# Recognising a GUN4-like domain with a minibinder

A surface that mixes charged groups with nonpolar patches poses a chemical problem: a partner must cover the patches while compensating the polar groups it takes out of water. The target here, a GUN4-like domain-containing protein from Chroococcales, presents such a surface on its loops and helices. All structures and outcomes below come from computation, and no affinity has been measured.

Target sequence: MDAQNQLLEISEQLRSISARLGYIEDKLMLVTDIDRYNQLQEFLKEGNFQEADTETSNIILTVANKDRETFTPNDMIDFPCNVLTVIDRLWKTYSKDKFGFSQQLAIYQSIGGTIETLMAQDVNVLREFGEQVGWRNDGEWINDTNYDQLDFSLNAPVGLFPAIWWKSPYGLKMVCFCFTRLLKCNLQ

Starting binder: GKRPVFANEEIKKKVKGDDDILNVIELLKNKAIDEEDVEIGGKKAKADAFQSADDDNEFTYIFQFEDSLLRIKVKKEGDNLIVFDVKKVPLK

Folding the sequences together gives this model.
């Protein structure tokens, strides 16, 4: 009797697990972009924040169907919210919440940044933001000659990464447009 | 209007070697550029301009033509527009 009841309970658990696996498999068929984020996740799991930073930019450019030189503020206006959300979640998950777009937006707001300062592209707020997250040090912004000298560890300033996704001919205008997009996507 | 000055001979050669660049420089002499549609040398372009975060007197101008993007960086000194960077990128 007791053994027969245990077999019935195990059978129900196996049926439930099988149904849950079927549901997961069905949903995985709908996710056509799993490969899009795999490399970013692997770099972040390894603590390789430099390659994760580069891969973040690659994902954004690939989704926009652009390269670094042709990526424009217009590309950001309707950029898919889910892409920004997944990238942000990956950075937060593997950095103990130190990094990610949502952390950068929170820092921007904490120093007086608003939708109005984003629309105005207020350079004074952008300079203070850059100093807070480590994009600007001693009056110098991150560039091709100083990037490799960043602290690519969890000891880096809060919000430092992702650090180079905005590097395009439009410069900090891309930051303003991205942060505006984050607000419209409700990434807070 | 403003007087364009080239920072060095390399910039001067780039400007003189490309009619689109030359026509844009001629436009910048006499027109304040905002985010707007313009016609330059018979070609339509989407123009934009913004201040550098590094220097209050430095400005970047972007002209997106149908098949190329042109970026020009200037430093404003009095009546001079010192052109110190010119880049042209093909678009697909």
């Amino acid at each position: 009797m007791d053994a027969q009841n245990q077999l019935l309970e195990i059978s129900e658990q196996l049926r439930s697990i099988s149904a849950r696996l079927g549901y997961i498999e069905d949903k995985l068929m709908l996710v056509t972009d799993i490969d899009r984020y795999n490399q970013l996740q692997e770099f972040l799991k390894e603590g390789n924040f430099q390659e994760a930073d580069t891969e973040t930019s690659n994902i954004i450019l690939t989704v926009a169907n652009k390269d670094r030189e042709t990526f424009t503020p217009n590309d950001m206006i309707d950029f898919p919210c889910n892409v920004l959300t997944v990238i942000d979640r990956l950075w937060k998950t593997y950095s103990k919440d130190k990094f990610g777009f949502s952390q950068q937006l929170a820092i921007y707001q904490s120093i007086g940044g608003t939708i109005e300062t984003l629309m105005a592209q207020d350079v004074n707020v952008l300079r203070e933001f850059g100093e807070q997250v480590g994009w600007r040090n001693d009056g110098e912004w991150i560039n091709d000659t100083n990037y490799d000298q960043l602290d690519f560890s969890l000891n880096a300033p809060v919000g430092l990464f992702p650090a180079i996704w905005w590097k395009s001919p439009y410069g900090l205008k891309m930051v303003c447009f991205c942060f505006t997009r984050l607000l419209k996507c409700n990434l807070q | 209007g403003k007087r364009p000055v080239f920072a060095n001979e390399e910039i001067k050669k780039k400007v003189k070697g490309d009619d689109d660049i030359l026509n844009v420089i001629e436009l910048l002499k006499n027109k304040a550029i905002d985010e707007e549609d313009v016609e330059i040398g018979g070609k339509k372009a989407k123009a934009d301009a913004f201040q550098s975060a590094d220097d209050d007197n430095e400005f970047t101008y972007i002209f997106q033509f149908e098949d190329s993007l042109l970026r020009i960086k200037v430093k404003k000194e009095g009546d001079n527009l010192i052109v110190f960077d010119v880049k042209k990128v093909p678009l697909k």

The 92-residue binder approaches with strands and loops. Substitutions always refer to the binder, and each variant is built on and compared with the current lead, initially the starting design.

## 1. Positions 50 and 64

With Phe50 to Trp and Gln64 to Leu, predicted binding is greatly improved. On strand 3, the larger indole keeps phenylalanine's contact with target Tyr170 and also reaches Lys173. On strand 4, glutamine only brushed target Thr72 and Tyr170, whereas leucine rests against Thr70. Binder Glu35 gains a hydrogen bond to target Asn74, while binder Lys87 loses its salt bridge to target Glu69. Better nonpolar coverage probably explains the gain, though neither substitution can claim it alone. Both are carried forward.

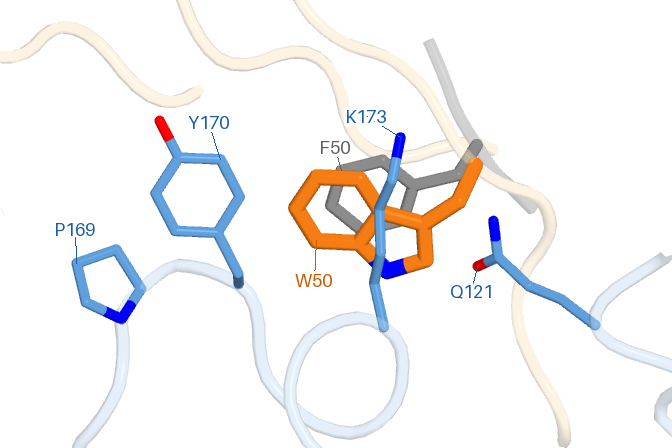
Phe50 to Trp near target Pro169, Tyr170 and Lys173, with the old side chain gray, the new one orange and target residues blue. Throughout, dashed lines are the polar contacts of just the one model drawn; some don't hold up in repeat predictions, and the text doesn't count them.

## 2. Positions 35 and 64

Introduced together, Glu35 to Lys and Leu64 to Lys are a major setback for predicted binding. No reliable bound arrangement emerges. Placing positive charges at the loop position that bonded to target Asn74 and the strand position that covered Thr70 may disrupt either contact. The lead stands.

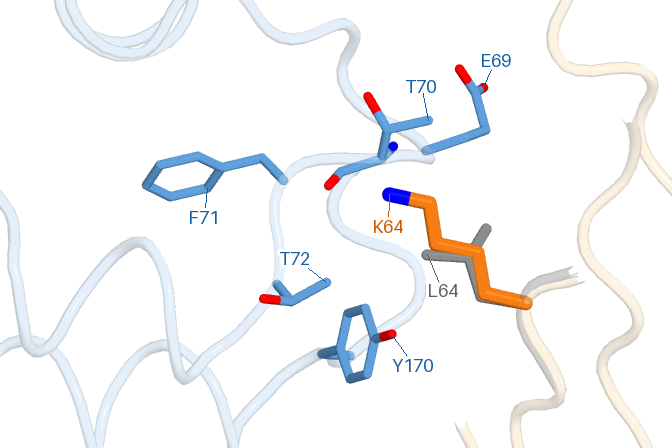
Leu64 to Lys, overlaid on the earlier design's pose, near target Thr70, Thr72 and Tyr170.

## 3. Positions 35 and 64

If Glu35 to Tyr and Leu64 to Ala are applied, binding is expected to fall sharply. Tyrosine still hydrogen-bonds to target Asn74, but alanine makes no lasting contact. The uncovered target Thr70 is the likelier cause, although tyrosine's bulk may contribute. Neither is kept.

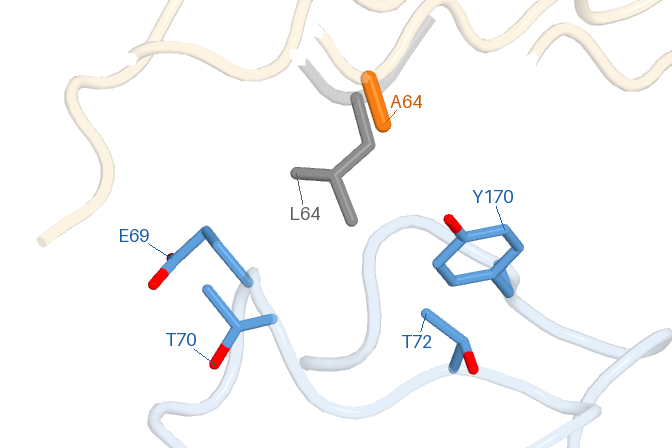
Leu64 to Ala near target Thr70, Thr72 and Tyr170.

## 4. Position 49

Engineered into the current lead, Ala49 to Gly tightens modelled binding. This strand 3 alanine only grazed target Lys173, and glycine has no persistent contact. Elsewhere, binder Ala53 trades packing on target Trp141 for Leu126, binder Arg71 regains an earlier contact with target Pro169, and binder Asp48 stops packing on Lys173. Added backbone freedom may help the strand settle, but the contacts give no clear explanation. Gly49 joins the lead.

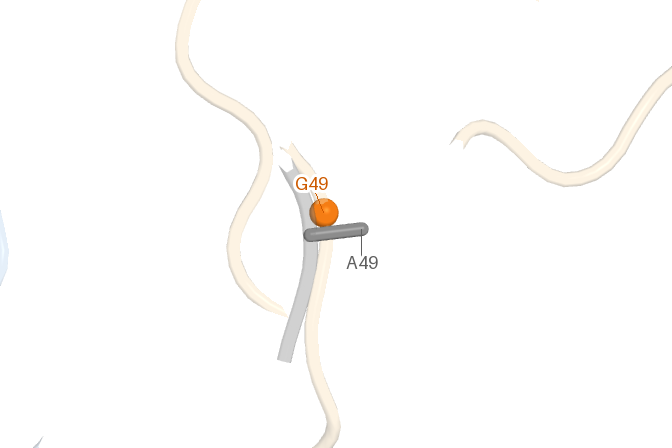
Ala49 to Gly, with no target residue close enough to be drawn.

## 5. Positions 89 and 91

The binder with Val89 to Leu and Leu91 to Asn is a weaker predicted hit than the current lead. Position 89, on strand 6, still lies against target Glu69. In the following loop, leucine covered target Glu69 and Thr70, but asparagine keeps only Thr70. Binder Arg71 also leaves target Pro169. The contacts do not single out either substitution, and both are dropped.

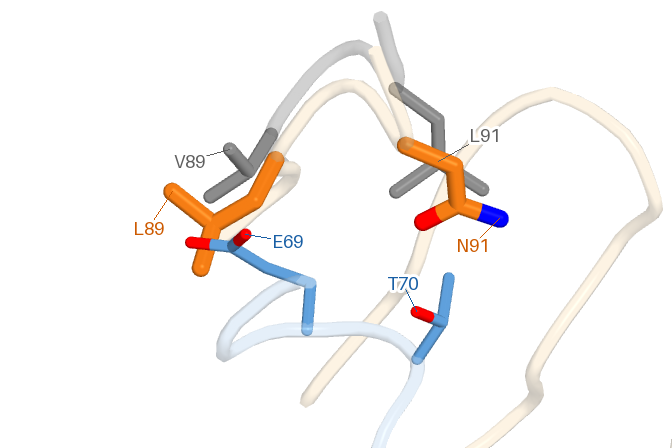
Val89 to Leu and Leu91 to Asn beside target Glu69 and Thr70.

## 6. Positions 71 and 92

The variant with Arg71 to Leu and Lys92 to Tyr is predicted to bind far less strongly. Leucine on strand 5 touches target Pro169 as arginine did, and the terminal tyrosine loses only a marginal contact with target Asp67. These small differences do not account for so large a loss. The lead is unchanged.

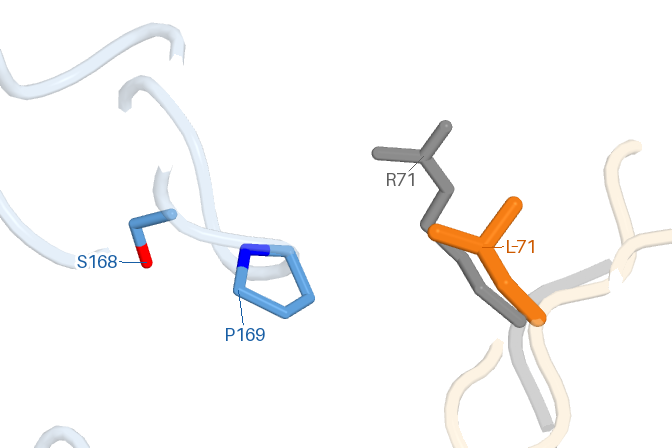
Arg71 to Leu beside target Ser168 and Pro169.

## 7. Positions 55 and 69

Under Asp55 to Trp and Leu69 to Tyr, computed binding is severely impaired. Loop position 55 remains at the fringe of target Arg127, so the indole finds little to cover. On strand 5, tyrosine meets target Glu69 and Pro169 as leucine did, but binder Arg71 loses Pro169. Crowding or the removed negative charge could be responsible. Neither is retained.

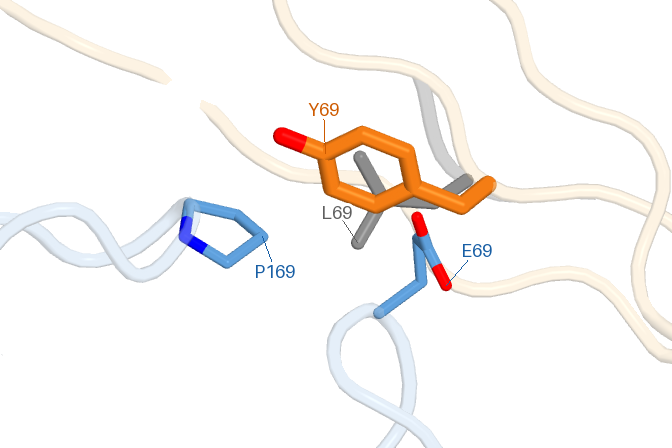
Binder Leu69 to Tyr beside target Glu69 and Pro169.

## 8. Positions 53 and 54

In this binder, Ala53 to Arg and Asp54 to Tyr are a large predicted setback. Alanine nestled against target Val123 and Leu126 while its backbone hydrogen-bonded to Arg127 and Trp141; arginine merely skims Trp141. Tyrosine, replacing a loosely engaged aspartate, reaches target Val123, Leu126 and Leu172. That new packing apparently cannot repay the loop's lost hydrogen bonds, and the lead stays.

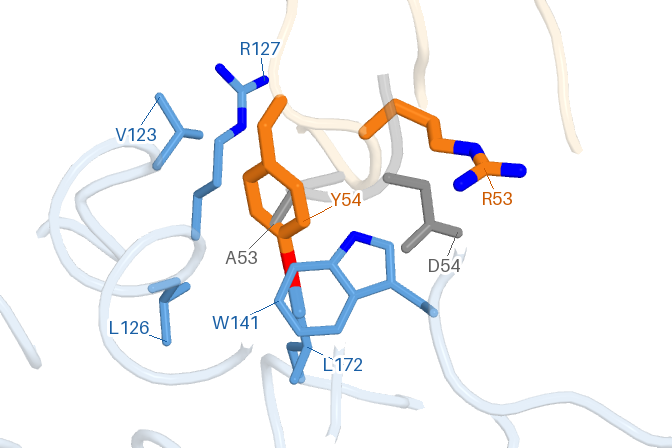
Ala53 to Arg and Asp54 to Tyr among target Val123, Leu126, Arg127, Trp141 and Leu172.

## 9. Positions 35 and 62

If Glu35 to Asn and Ile62 to Val are made, predicted binding goes up. Asparagine preserves the hydrogen bond to target Asn74, while valine on strand 4 keeps target Tyr170 and releases Pro169. Binder Asp34 gains a salt bridge to target Lys173, and binder Asp48 packs against Tyr170 and Lys173. Meanwhile, binder Ala53 leaves target Val123 and Leu126, and binder Asp56 loses its salt bridge to Arg127. The shorter side chains may together allow a closer fit around Lys173. This becomes the current lead.

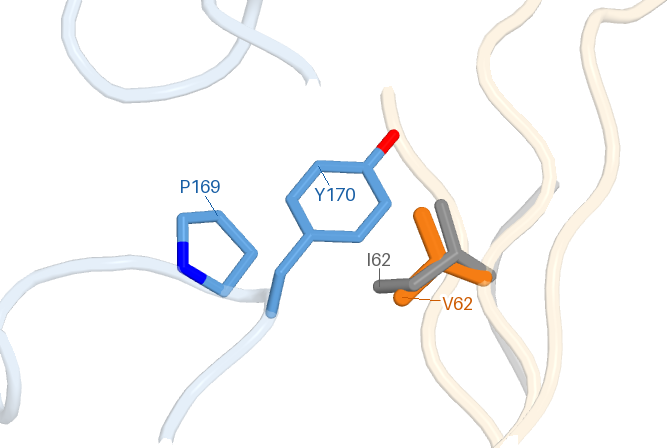
Ile62 to Val beside target Pro169 and Tyr170.

## 10. Position 64

Built into the current lead, Leu64 to Val greatly loosens modelled binding. Valine loses target Thr70 and only brushes Tyr170. Binder Asp34 and Asn35 lose their bonds to target Lys173 and Asn74, while the Ala53 and Asp56 contacts just surrendered return. This lone substitution suggests that leucine's reach helps position the whole interface. Leu64 stays.

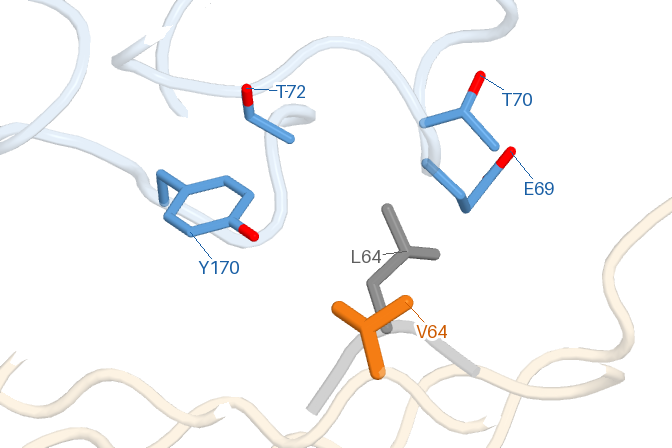
Leu64 to Val near target Thr70, Thr72 and Tyr170.

## 11. Positions 64 and 91

Carrying Leu64 to Ile and Leu91 to Ala, the binder is a much weaker predicted hit. Isoleucine only skirts target Thr72 and Tyr170, and alanine scarcely reaches Thr70. The bonds from binder Asp34 and Asn35 disappear again. Isoleucine branches next to the backbone, as valine does, so shape may matter here beyond hydrophobicity. The pair is discarded.

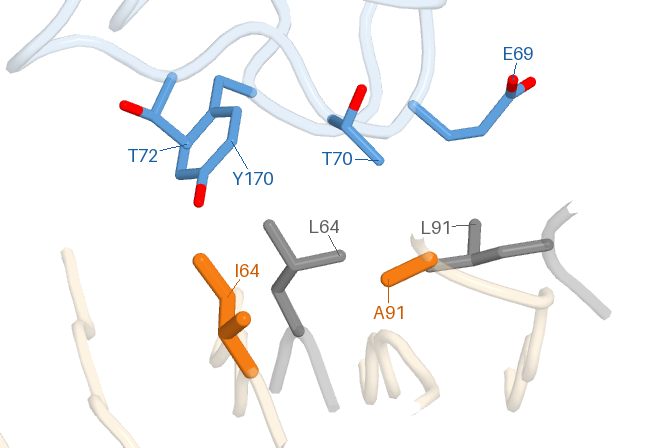
Leu64 to Ile and Leu91 to Ala near target Glu69, Thr70, Thr72 and Tyr170.

## 12. Position 48

The Asp48 to Arg variant is expected to bind much less strongly, and no dependable pose is found. Aspartate on strand 3 lay against target Tyr170 and formed a salt bridge with Lys173. A long cation beside that lysine plausibly brings both repulsion and crowding. Asp48 is kept.

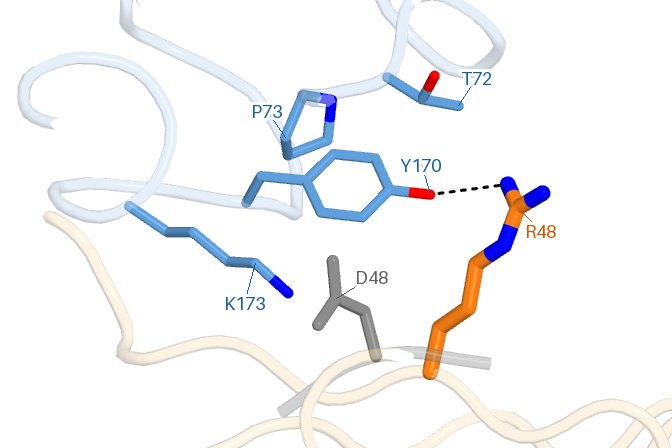
Asp48 to Arg near target Pro73, Tyr170 and Lys173.

## 13. Positions 48 and 54

With Asp48 to Val and Asp54 to Val, predicted binding is impaired. Val48 preserves the packing on target Tyr170 and Lys173 but cannot form the salt bridge. In the current lead, Asp54 pairs with target Arg136 and hydrogen-bonds to Trp141; valine does neither. Binder Asn35 also loses its hydrogen bond. Packing seems an incomplete replacement for these polar interactions, and the lead stands.

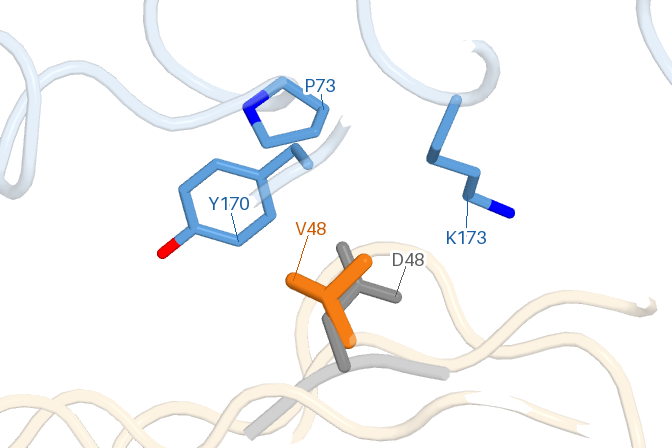
Asp48 to Val near target Pro73, Tyr170 and Lys173.

## 14. Positions 34 and 91

Together, Asp34 to Asn and Leu91 to Ala are roughly neutral for predicted binding. The loop salt bridge to target Lys173 becomes a hydrogen bond, and alanine largely withdraws from target Glu69 and Thr70. Binder Asp54 loses its polar partners, while binder Asp56 regains target Arg127. Both positions appear tolerant, which points to Ile64 as the main liability in variant 11. The lead is not replaced.

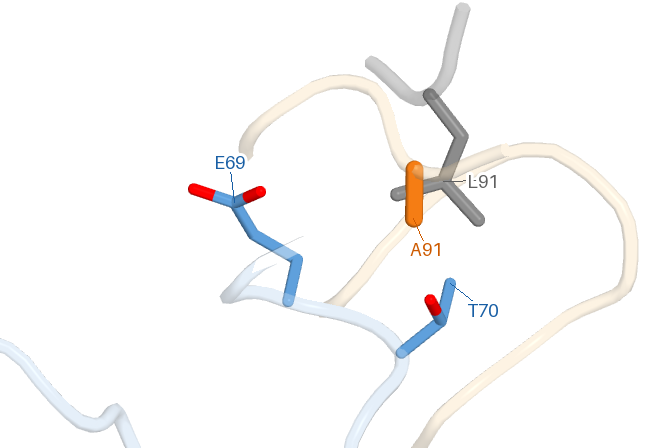
Leu91 to Ala beside target Glu69 and Thr70.

## 15. Positions 48 and 54

If Asp48 to Trp and Asp54 to Trp are introduced, computed binding drops steeply. No credible complex is obtained. The carboxylates that paired with target Lys173 and Arg136 are gone, and the bulky rings may not fit where valines still allowed a pose. Both aspartates remain.

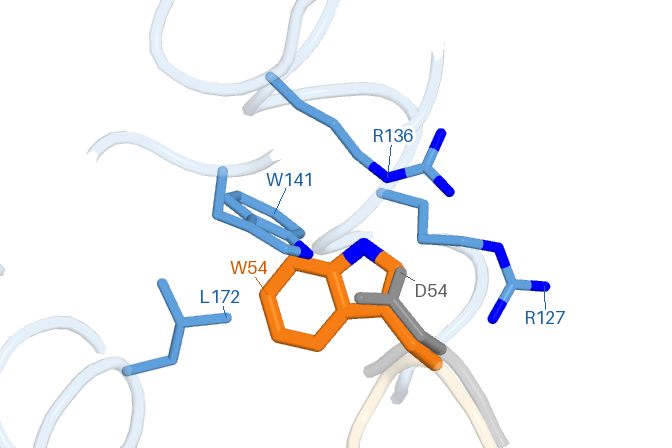
Asp54 to Trp, overlaid on the earlier design's pose, near target Arg127, Arg136, Trp141 and Leu172.

## 16. Positions 64 and 91

Placed in the current lead, Leu64 to Ile and Leu91 to Thr greatly loosen predicted binding. Threonine retains target Thr70 but not Glu69. Isoleucine again fails to pack on Thr70, and the bonds from binder Asp34 and Asn35 are lost. The repeated pattern implicates position 64, and neither is adopted.

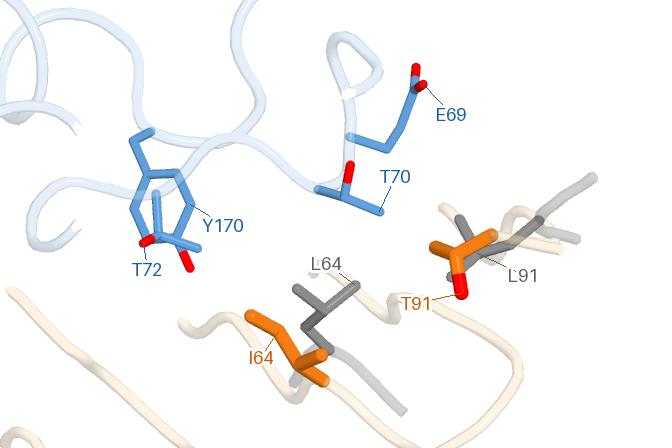
Leu64 to Ile and Leu91 to Thr near target Glu69, Thr70, Thr72 and Tyr170.

## What this target asks of a binder

The best design is variant 9, carrying Asn35, Gly49, Trp50, Val62 and Leu64. Its interface is confidently modelled, and it is predicted to bind far better than the starting design.

Final binder: GKRPVFANEEIKKKVKGDDDILNVIELLKNKAIDNEDVEIGGKKAKADGWQSADDDNEFTYVFLFEDSLLRIKVKKEGDNLIVFDVKKVPLK

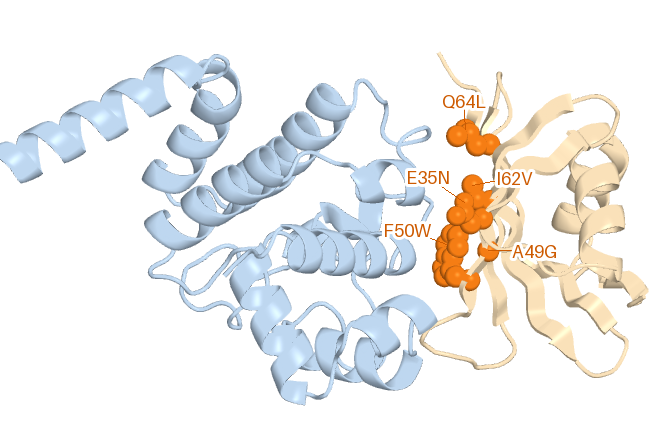
The final complex, with the target pale blue, the binder pale orange and side chains that differ from the start as orange spheres.

The predictions favor a nonpolar centre, with binder Trp50 against target Pro169, Tyr170 and Lys173, Val62 against Tyr170, and Leu64 against Thr70. Leu64 has the firmest support, since every replacement tested in the leads accompanies a large loss.

Around this centre, they favor carboxylates at binder positions 48 and 54, facing target Lys173 and Arg136, and hydrogen-bonding groups at 34 and 35, facing Lys173 and Asn74. Small residues suit positions 49 and 53, whose backbones bond to target Lys173 and Arg127 in the final model. Binder Leu69, Val89 and Leu91 cover target Glu69, though position 91 appears forgiving.

The predictions argue against short or β-branched side chains at 64, positive charge at 48, and bulky replacements in the loop spanning 53 to 55, although that loop was tested only through paired substitutions.